# Mutating a minibinder against an NDxxF motif lipoprotein

The target is an NDxxF motif lipoprotein from Alkalicoccobacillus gibsonii: MKKWWVSLAVGIAVLTGCNQETIEDAEAEDIEIIDLEDVEIPDTVFESDKEDEVISEDEMKESLATYLDTYGELSDIQFELMERMYEESGKEEKDLMKQVNRQLKKNDDHFSDYIDENTLPDGYEVDTVRTYSYISSSNEFMIEEMEDWTAVFNIPDNVSGREQAKIEEFLDEKGIETTAFK

The starting design is a 74-residue minibinder: MMTEEEKERVIALIEELIREVKKRPRIPPMLLGGLRALLAAAKEGLADSAEELREGVEKLVDFFDDDLEPIIRQ

Structure prediction before any mutation:
């Protein structure tokens, strides 16, 4: 409990203790709030019309990078919208969030079809499925959490940082660069 | 329902947790997402008590403990 979060433990103890000291002075850091006019949600997500093919290693690397970079871009927008909706929650923010969530699901569905309909190169199948499962389960749970905060008590096992670490090791081993996970 | 004073304290503490987590590289998205969901719940008065929100924070931190432990050793 007191390993990495001594500062966090102090904050949590205040929530449960009789001590009335507050963290009033902790409000100073700026949270950047984007202008909604600057939000551009990608029209295209991962796409492939291949089926019943043997995917080359070079293509698989490119497909993984495209899938992950698209996820990373959409996820960044999702988090920016979440920060804005905490400050003010209007119809425009909610409509943009729905659009982001649709594109995240579309990206996941398209990649799922791609890996299900084709033969992956040797050494890619286990870790590609792991990558897809981690991303798609994370997206699904994030959306659920936004609708019902108590979902936090039922986090799926496959969205752990241990899974992310295995994915990052795989990407590093294959030399695949992505903007995801930063 | 939480009192306004309790609500303000919980919001401030969750905001501090978010700031600390954001200082770390490669933080799992679900840790940050979960903390933001708890923050929204606190602001909107959706939780029955500060203890309930604390339990949610502890669940998130416990779930991601292995991911955060190596970062602290740096």
């Amino acid at each position: 409990m007191k390993k990495w979060w001594v500062s966090l433990a102090v904050g949590i103890a205040v929530l449960t203790g009789c001590n009335q000291e507050t963290i009033e002075d902790a409000e100073a850091e700026d949270i950047e709030i984007i202008d909604l006019e600057d939000v551009e949600i990608p029209d295209t997500v991962f796409e492939s019309d291949k089926e019943d093919e043997v995917i080359s290693e070079d293509e698989m690397k490119e497909s993984l990078a495209t899938y992950l970079d698209t996820y990373g871009e959409l996820s960044d927008i999702q988090f920016e919208l979440m920060e804005r909706m905490y400050e003010e929650s209007g119809k425009e923010e909610k409509d943009l969030m729905k659009q982001v969530n649709r594109q995240l699901k579309k990206n996941d569905d398209h990649f799922s079809d791609y890996i299900d309909e084709n033969t992956l190169p040797d050494g890619y199948e286990v870790d590609t499925v792991r990558t897809y499962s981690y991303i798609s389960s994370s997206n699904e749970f994030m959306i659920e959490e936004m609708e019902d905060w108590t979902a936090v008590f039922n986090i799926p096992d496959n969205v752990s940082g241990r899974e992310q670490a295995k994915i990052e090791e795989f990407l590093d081993e294959k030399g695949i660069e992505t903007t995801a996970f930063k | 329902m939480m009192t306004e004073e309790e609500k303000e304290r919980v919001i401030a503490l969750i905001e501090e947790l978010i700031r600390e987590v954001k200082k770390r590289p490669r933080i799992p998205p679900m840790l940050l997402g979960g903390l933001r969901a708890l923050l929204a719940a606190a602001k909107e008065g959706l939780a029955d008590s500060a203890e309930e929100l604390r339990e949610g924070v502890e669940k998130l931190v416990d779930f991601f403990d292995d991911d955060l432990e190596p970062i602290i050793r740096q």

All structures and binding effects described here come from computation, and none has been measured.

The binder has three helices. Helix 2 lies against a largely hydrophobic target surface that includes F79, Y86, F141, M142 and W149, with the acidic E83 and E145 alongside. Helix 3 follows the target from W149 and F153 through the loop at I155 to S160, and also meets W4 and W5. Helix 1 reaches target L8 and E83. Each trial mutates the running best, initially the starting design.

Trial 1. R54V replaces a helix 3 arginine that has no consistent contact with the target. In the prediction, R54V seems to leave affinity intact, and it is not kept. The binder settles somewhat differently, but valine finds no lasting partner either, which suggests that this side chain contributes little to the interface.

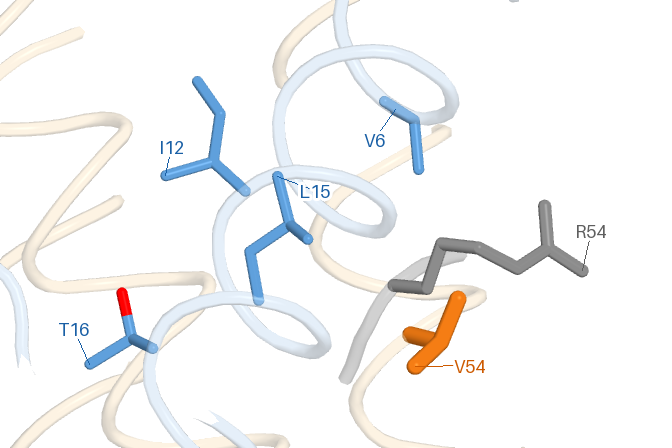
R54V is shown near target V6, I12, L15 and T16, with the old side chain gray, the new one orange and target residues blue. These views use one predicted model apiece and draw its polar contacts as dashes; the text follows the consensus of the predictions, so the two can differ.

Trial 2. P29V and M30V change the start of helix 2. Binder P29 only grazes target Y71, F79, Y134, M142 and Q164, while M30 rests against target S138, F141, M142 and V159. The predicted consequence is strengthened binding, and the double mutant becomes the running best. V29 makes a backbone hydrogen bond to target Q164, and V30 keeps the methionine's partners except M142. This trial alone cannot tell which mutation helps.

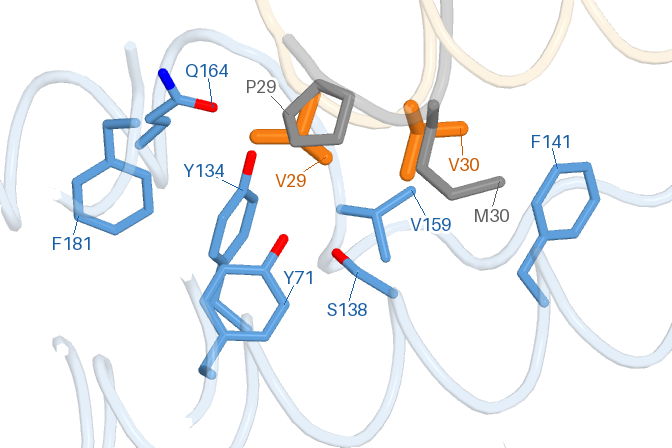
P29V and M30V are shown with target Y71, Y134, S138, F141, V159, Q164 and F181.

Trial 3. P28D replaces a binder loop proline that leans on target G161. The variant's computed affinity is maintained, so the running best stands. The aspartate only brushes target G161 and Q164, the binder moves, and its D67 loses a hydrogen bond to the G161 backbone. The contacts do not explain why these losses are tolerated.

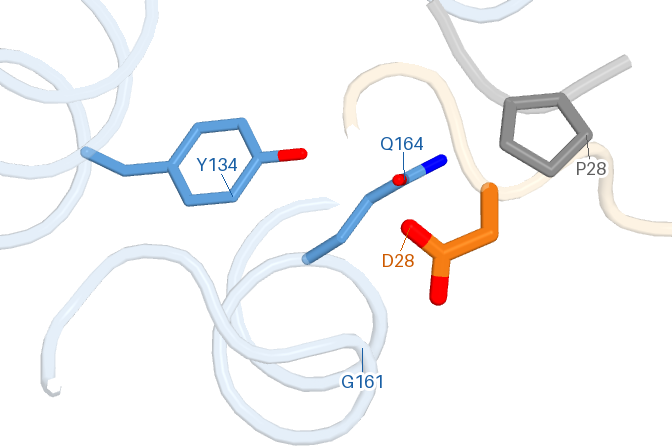
P28D is shown with target Y134, G161 and Q164.

Trial 4. V29P restores the original proline, replacing the valine whose backbone bonds to target Q164. The prediction classifies this mutant as affinity-enhancing, and it becomes the running best. P29 now sits against target F79, and binder R36 gains contact with target M82. Proline often suits the first turn of a helix and may steady this one. The design now differs from the start only by M30V, which isolates that mutation as favorable.

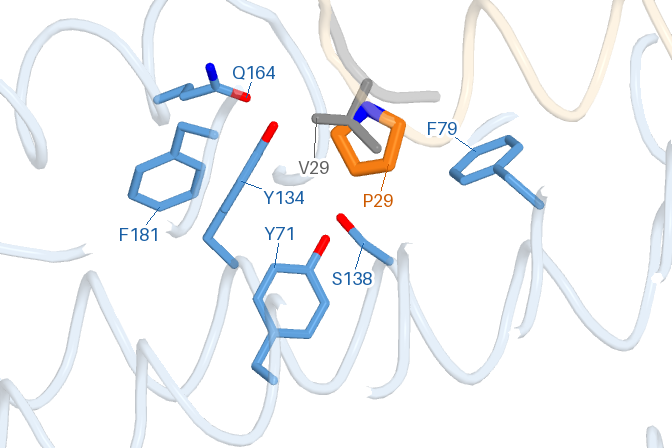
V29P is shown with target Y71, F79, Y134, S138, Q164 and F181.

Trial 5. L38I alters a helix 2 leucine that touches target W149. For this mutant, modelled target binding is preserved, and the leucine stays. Isoleucine contacts target W149 and V152, so either hydrophobic shape appears to serve here.

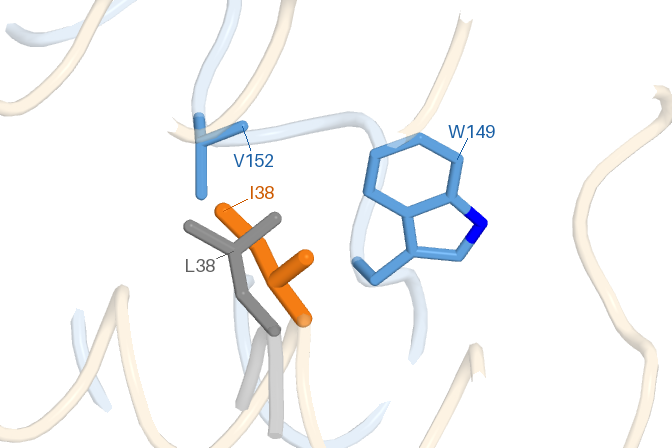
L38I is shown with target W149 and V152.

Trial 6. F63S replaces a helix 3 phenylalanine that lies along target I155, P156, D157, V159 and S160. Its predicted affinity is diminished versus the running best, and it is dropped. Serine reaches only I155, and the binder repositions, picking up contacts with target F181. The likely cause is that a small polar side chain cannot cover the loop as the broad ring does.

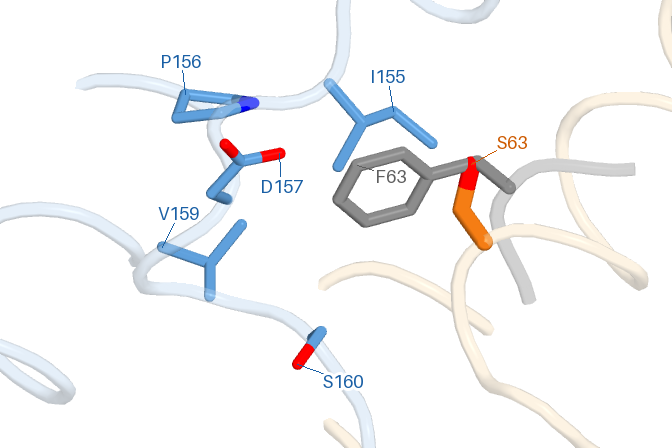
F63S is shown with target I155, P156, D157, V159 and S160.

Trial 7. R19Y and E20F put aromatic rings on helix 1, where R19 has no regular partner and E20 touches target W4. The pair seems to leave computed affinity intact and is not carried forward. Y19 meets target A26 and F20 meets target I12, while binder E16 loses target L8. The helix may simply be trading contacts of similar worth.

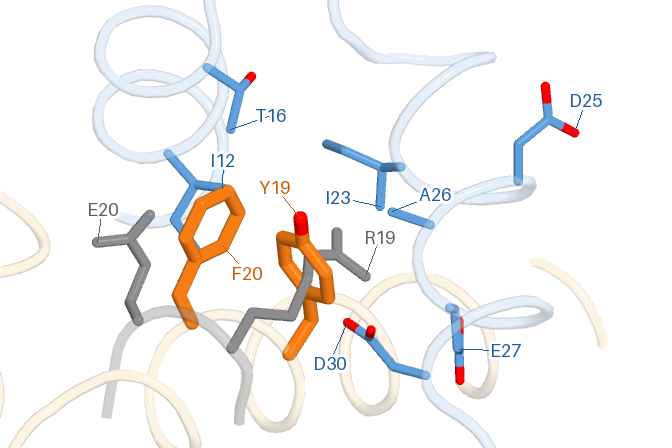
R19Y and E20F are shown with target I12, T16, I23, D25, A26, E27 and D30.

Trial 8. K59V and D65W alter helix 3, where K59 lies against target F153 and D65 scarcely reaches target K2. The expected consequence is preserved binding, and neither mutation is kept. V59 still touches F153, and W65 meets target W4, but binder E20 loses W4 and binder E58 loses target W5. The gains and losses plausibly cancel.

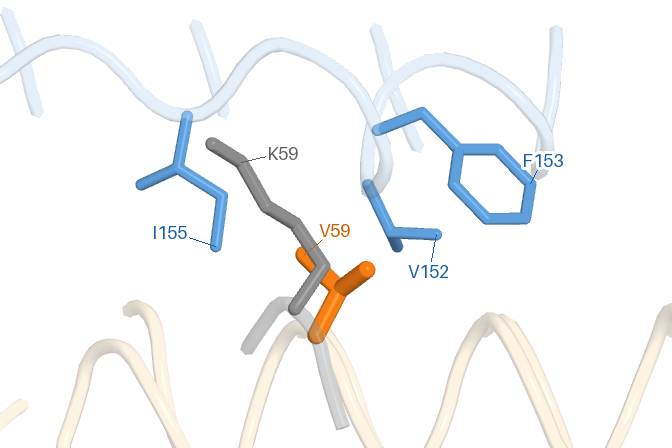
K59V is shown with target V152, F153 and I155.

Trial 9. G33A is combined with K59V. Binder G33, in helix 2, lightly contacts target F79, M82, M142 and E145, and K59 rests on target F153. The variant's predicted affinity decreases sharply, and it is discarded. A33 presses against M142, V59 retains F153, and the binder sits differently. Since K59V is tolerated alongside D65W in trial 8, G33A is the likelier cause, though it is not tested alone. The helix may approach the target too closely here to admit even a methyl group.

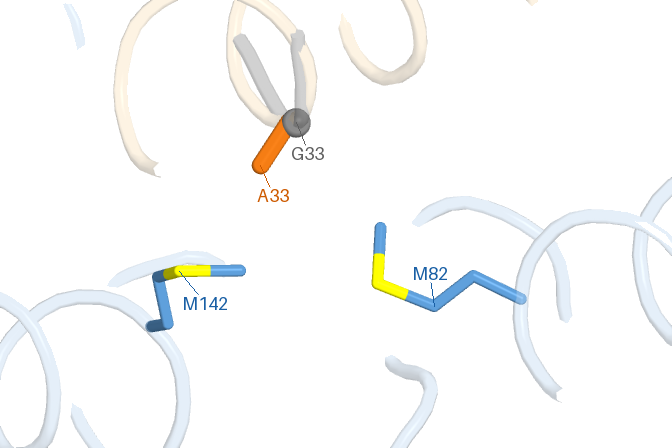
G33A is shown with target M82 and M142, with the old binder laid onto the new pose.

Trial 10. A37Q lengthens a helix 2 side chain that touches target E145. This mutant is predicted to be affinity-enhancing and becomes the running best. Glutamine keeps E145 and also reaches target M82 and M146, while binder R26 gains contact with target G161, Q164 and A165. The longer side chain probably fills space that alanine leaves empty, with an uncharged polar tip that is compatible with the nearby glutamate.

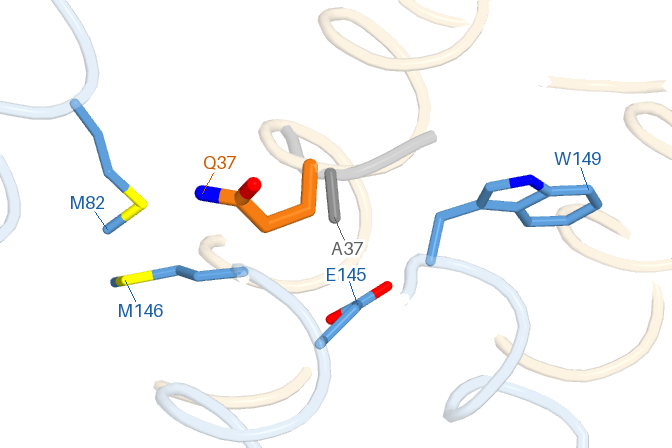
A37Q is shown with target M82, E145, M146 and W149.

Trial 11. R36Y replaces a helix 2 arginine that contacts target M82 and forms a salt bridge with target E83. For this mutant, computed target binding is preserved, and the arginine stays. Tyrosine hydrogen-bonds to E83 and lies against target F79, M82 and Y86. Its wider contact may make up for the lost charge pair.

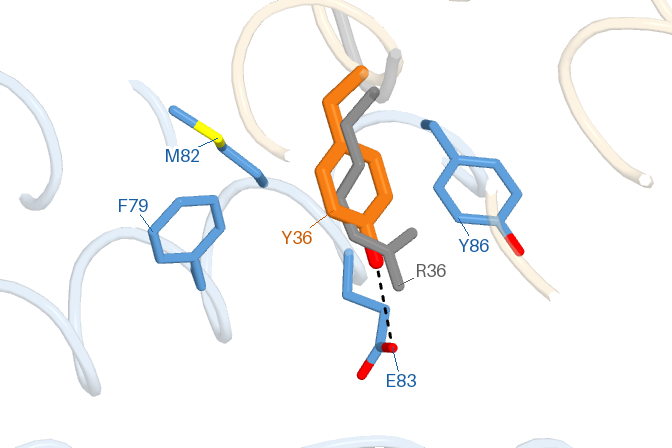
R36Y is shown with target F79, M82, E83 and Y86.

Trial 12. G34L adds a side chain where helix 2 just skims target M142 and E145. Modelled affinity is diminished versus the running best, so the glycine remains. Leucine reaches target F141, M146, A151, V152 and I155, but the binder is displaced and the contacts of its R26 rearrange. Although the new neighbors are hydrophobic, making room for leucine probably spoils the fit elsewhere.

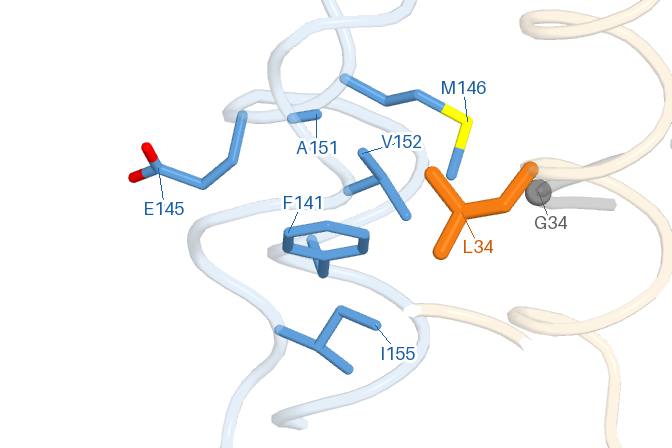
G34L is shown with target F141, E145, M146, A151, V152 and I155.

Trial 13. L32H replaces a helix 2 leucine that rests on target F79. L32H seems to diminish predicted affinity and is set aside. Histidine keeps F79, adds target M82 and hydrogen-bonds to target E83, while the binder changes position and helix 1 loses contacts with target A9 and I12. The polar ring may favor a placement that costs more than its hydrogen bond returns.

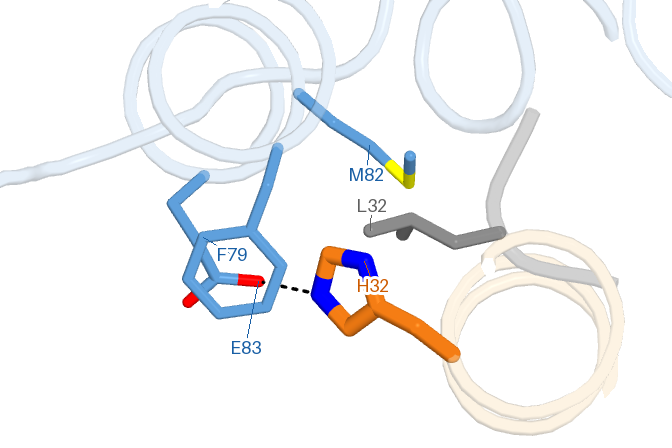
L32H is shown with target F79, M82 and E83.

Trial 14. E15R and E44G remove two binder glutamates: E15 in helix 1 grazes target Y86, and E44 in helix 2 has no stable target partner. The computed consequence is weakened binding, and both are dropped. R15 forms a salt bridge with target E27 and a hydrogen bond to Y86, while G44 finds no partner, so the contacts do not explain the result. Glycine may destabilize helix 2, but neither mutation is isolated.

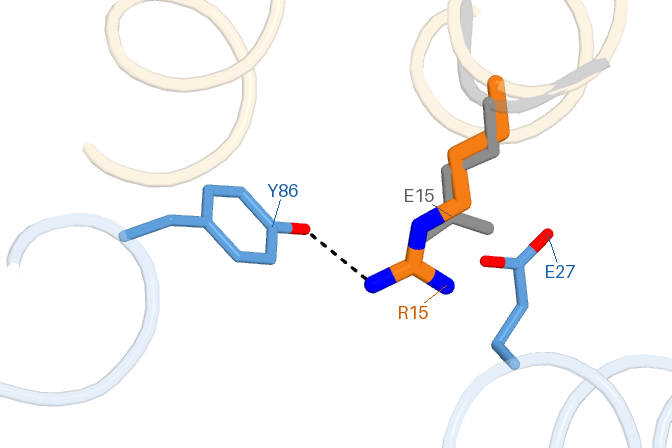
E15R is shown with target E27 and Y86.

Trial 15. G34K puts lysine in place of the binder glycine that skims target M142 and E145. The variant's predicted affinity decreases greatly, and the running best is unchanged. Lysine contacts target F141 and V152 and hydrogen-bonds to the E145 backbone. Taken with G34L, this suggests that bulk is unwelcome here, and that a charge among hydrophobic neighbors adds a further penalty.

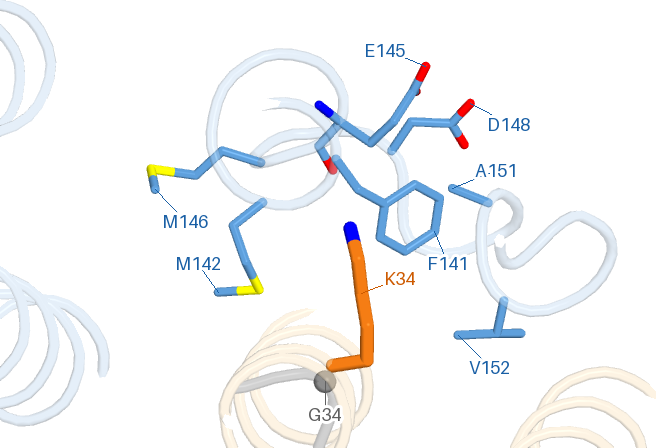
G34K is shown with target F141, M142, E145, M146, D148, A151 and V152.

The best design overall comes from trial 10 and carries M30V and A37Q. It is predicted to bind far better than the starting design, and its interface is modelled with confidence.

Its sequence is: MMTEEEKERVIALIEELIREVKKRPRIPPVLLGGLRQLLAAAKEGLADSAEELREGVEKLVDFFDDDLEPIIRQ

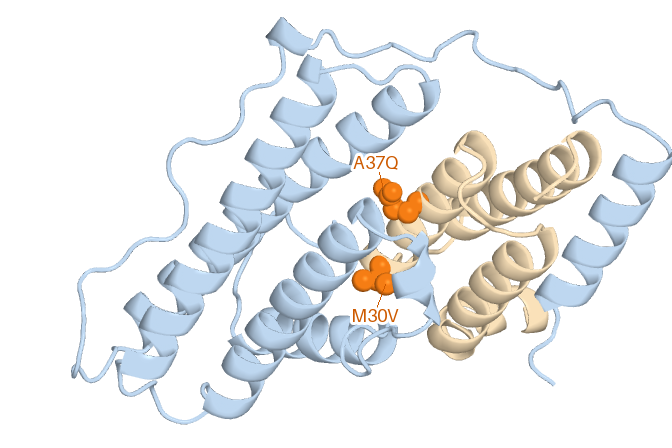
The final complex is shown with the target pale blue, the binder pale orange and the side chains changed by M30V and A37Q as orange spheres.

Against this target, the predictions favor a closely seated helix 2. They prefer valine to methionine at binder position 30, facing target S138, F141 and V159, and glutamine to alanine at 37, reaching target M82, E145 and M146. Beside target F79, they favor proline at 29 and leucine at 32. Position 36 accepts arginine or tyrosine, each engaging target E83, and position 38 accepts leucine or isoleucine against target W149. On helix 3, they favor the large ring of F63 across the target loop from I155 to S160.

The binder's G33 and G34 appear best left as glycine, with the more direct evidence at 34. The predictions also argue against histidine at 32, serine at 63 and the combination of E15R with E44G, and show no clear benefit from the aromatic residues tried at 19, 20 and 65. Above all, they discourage adding bulk or charge at the glycines where helix 2 lies close to the target, even when it brings new contacts.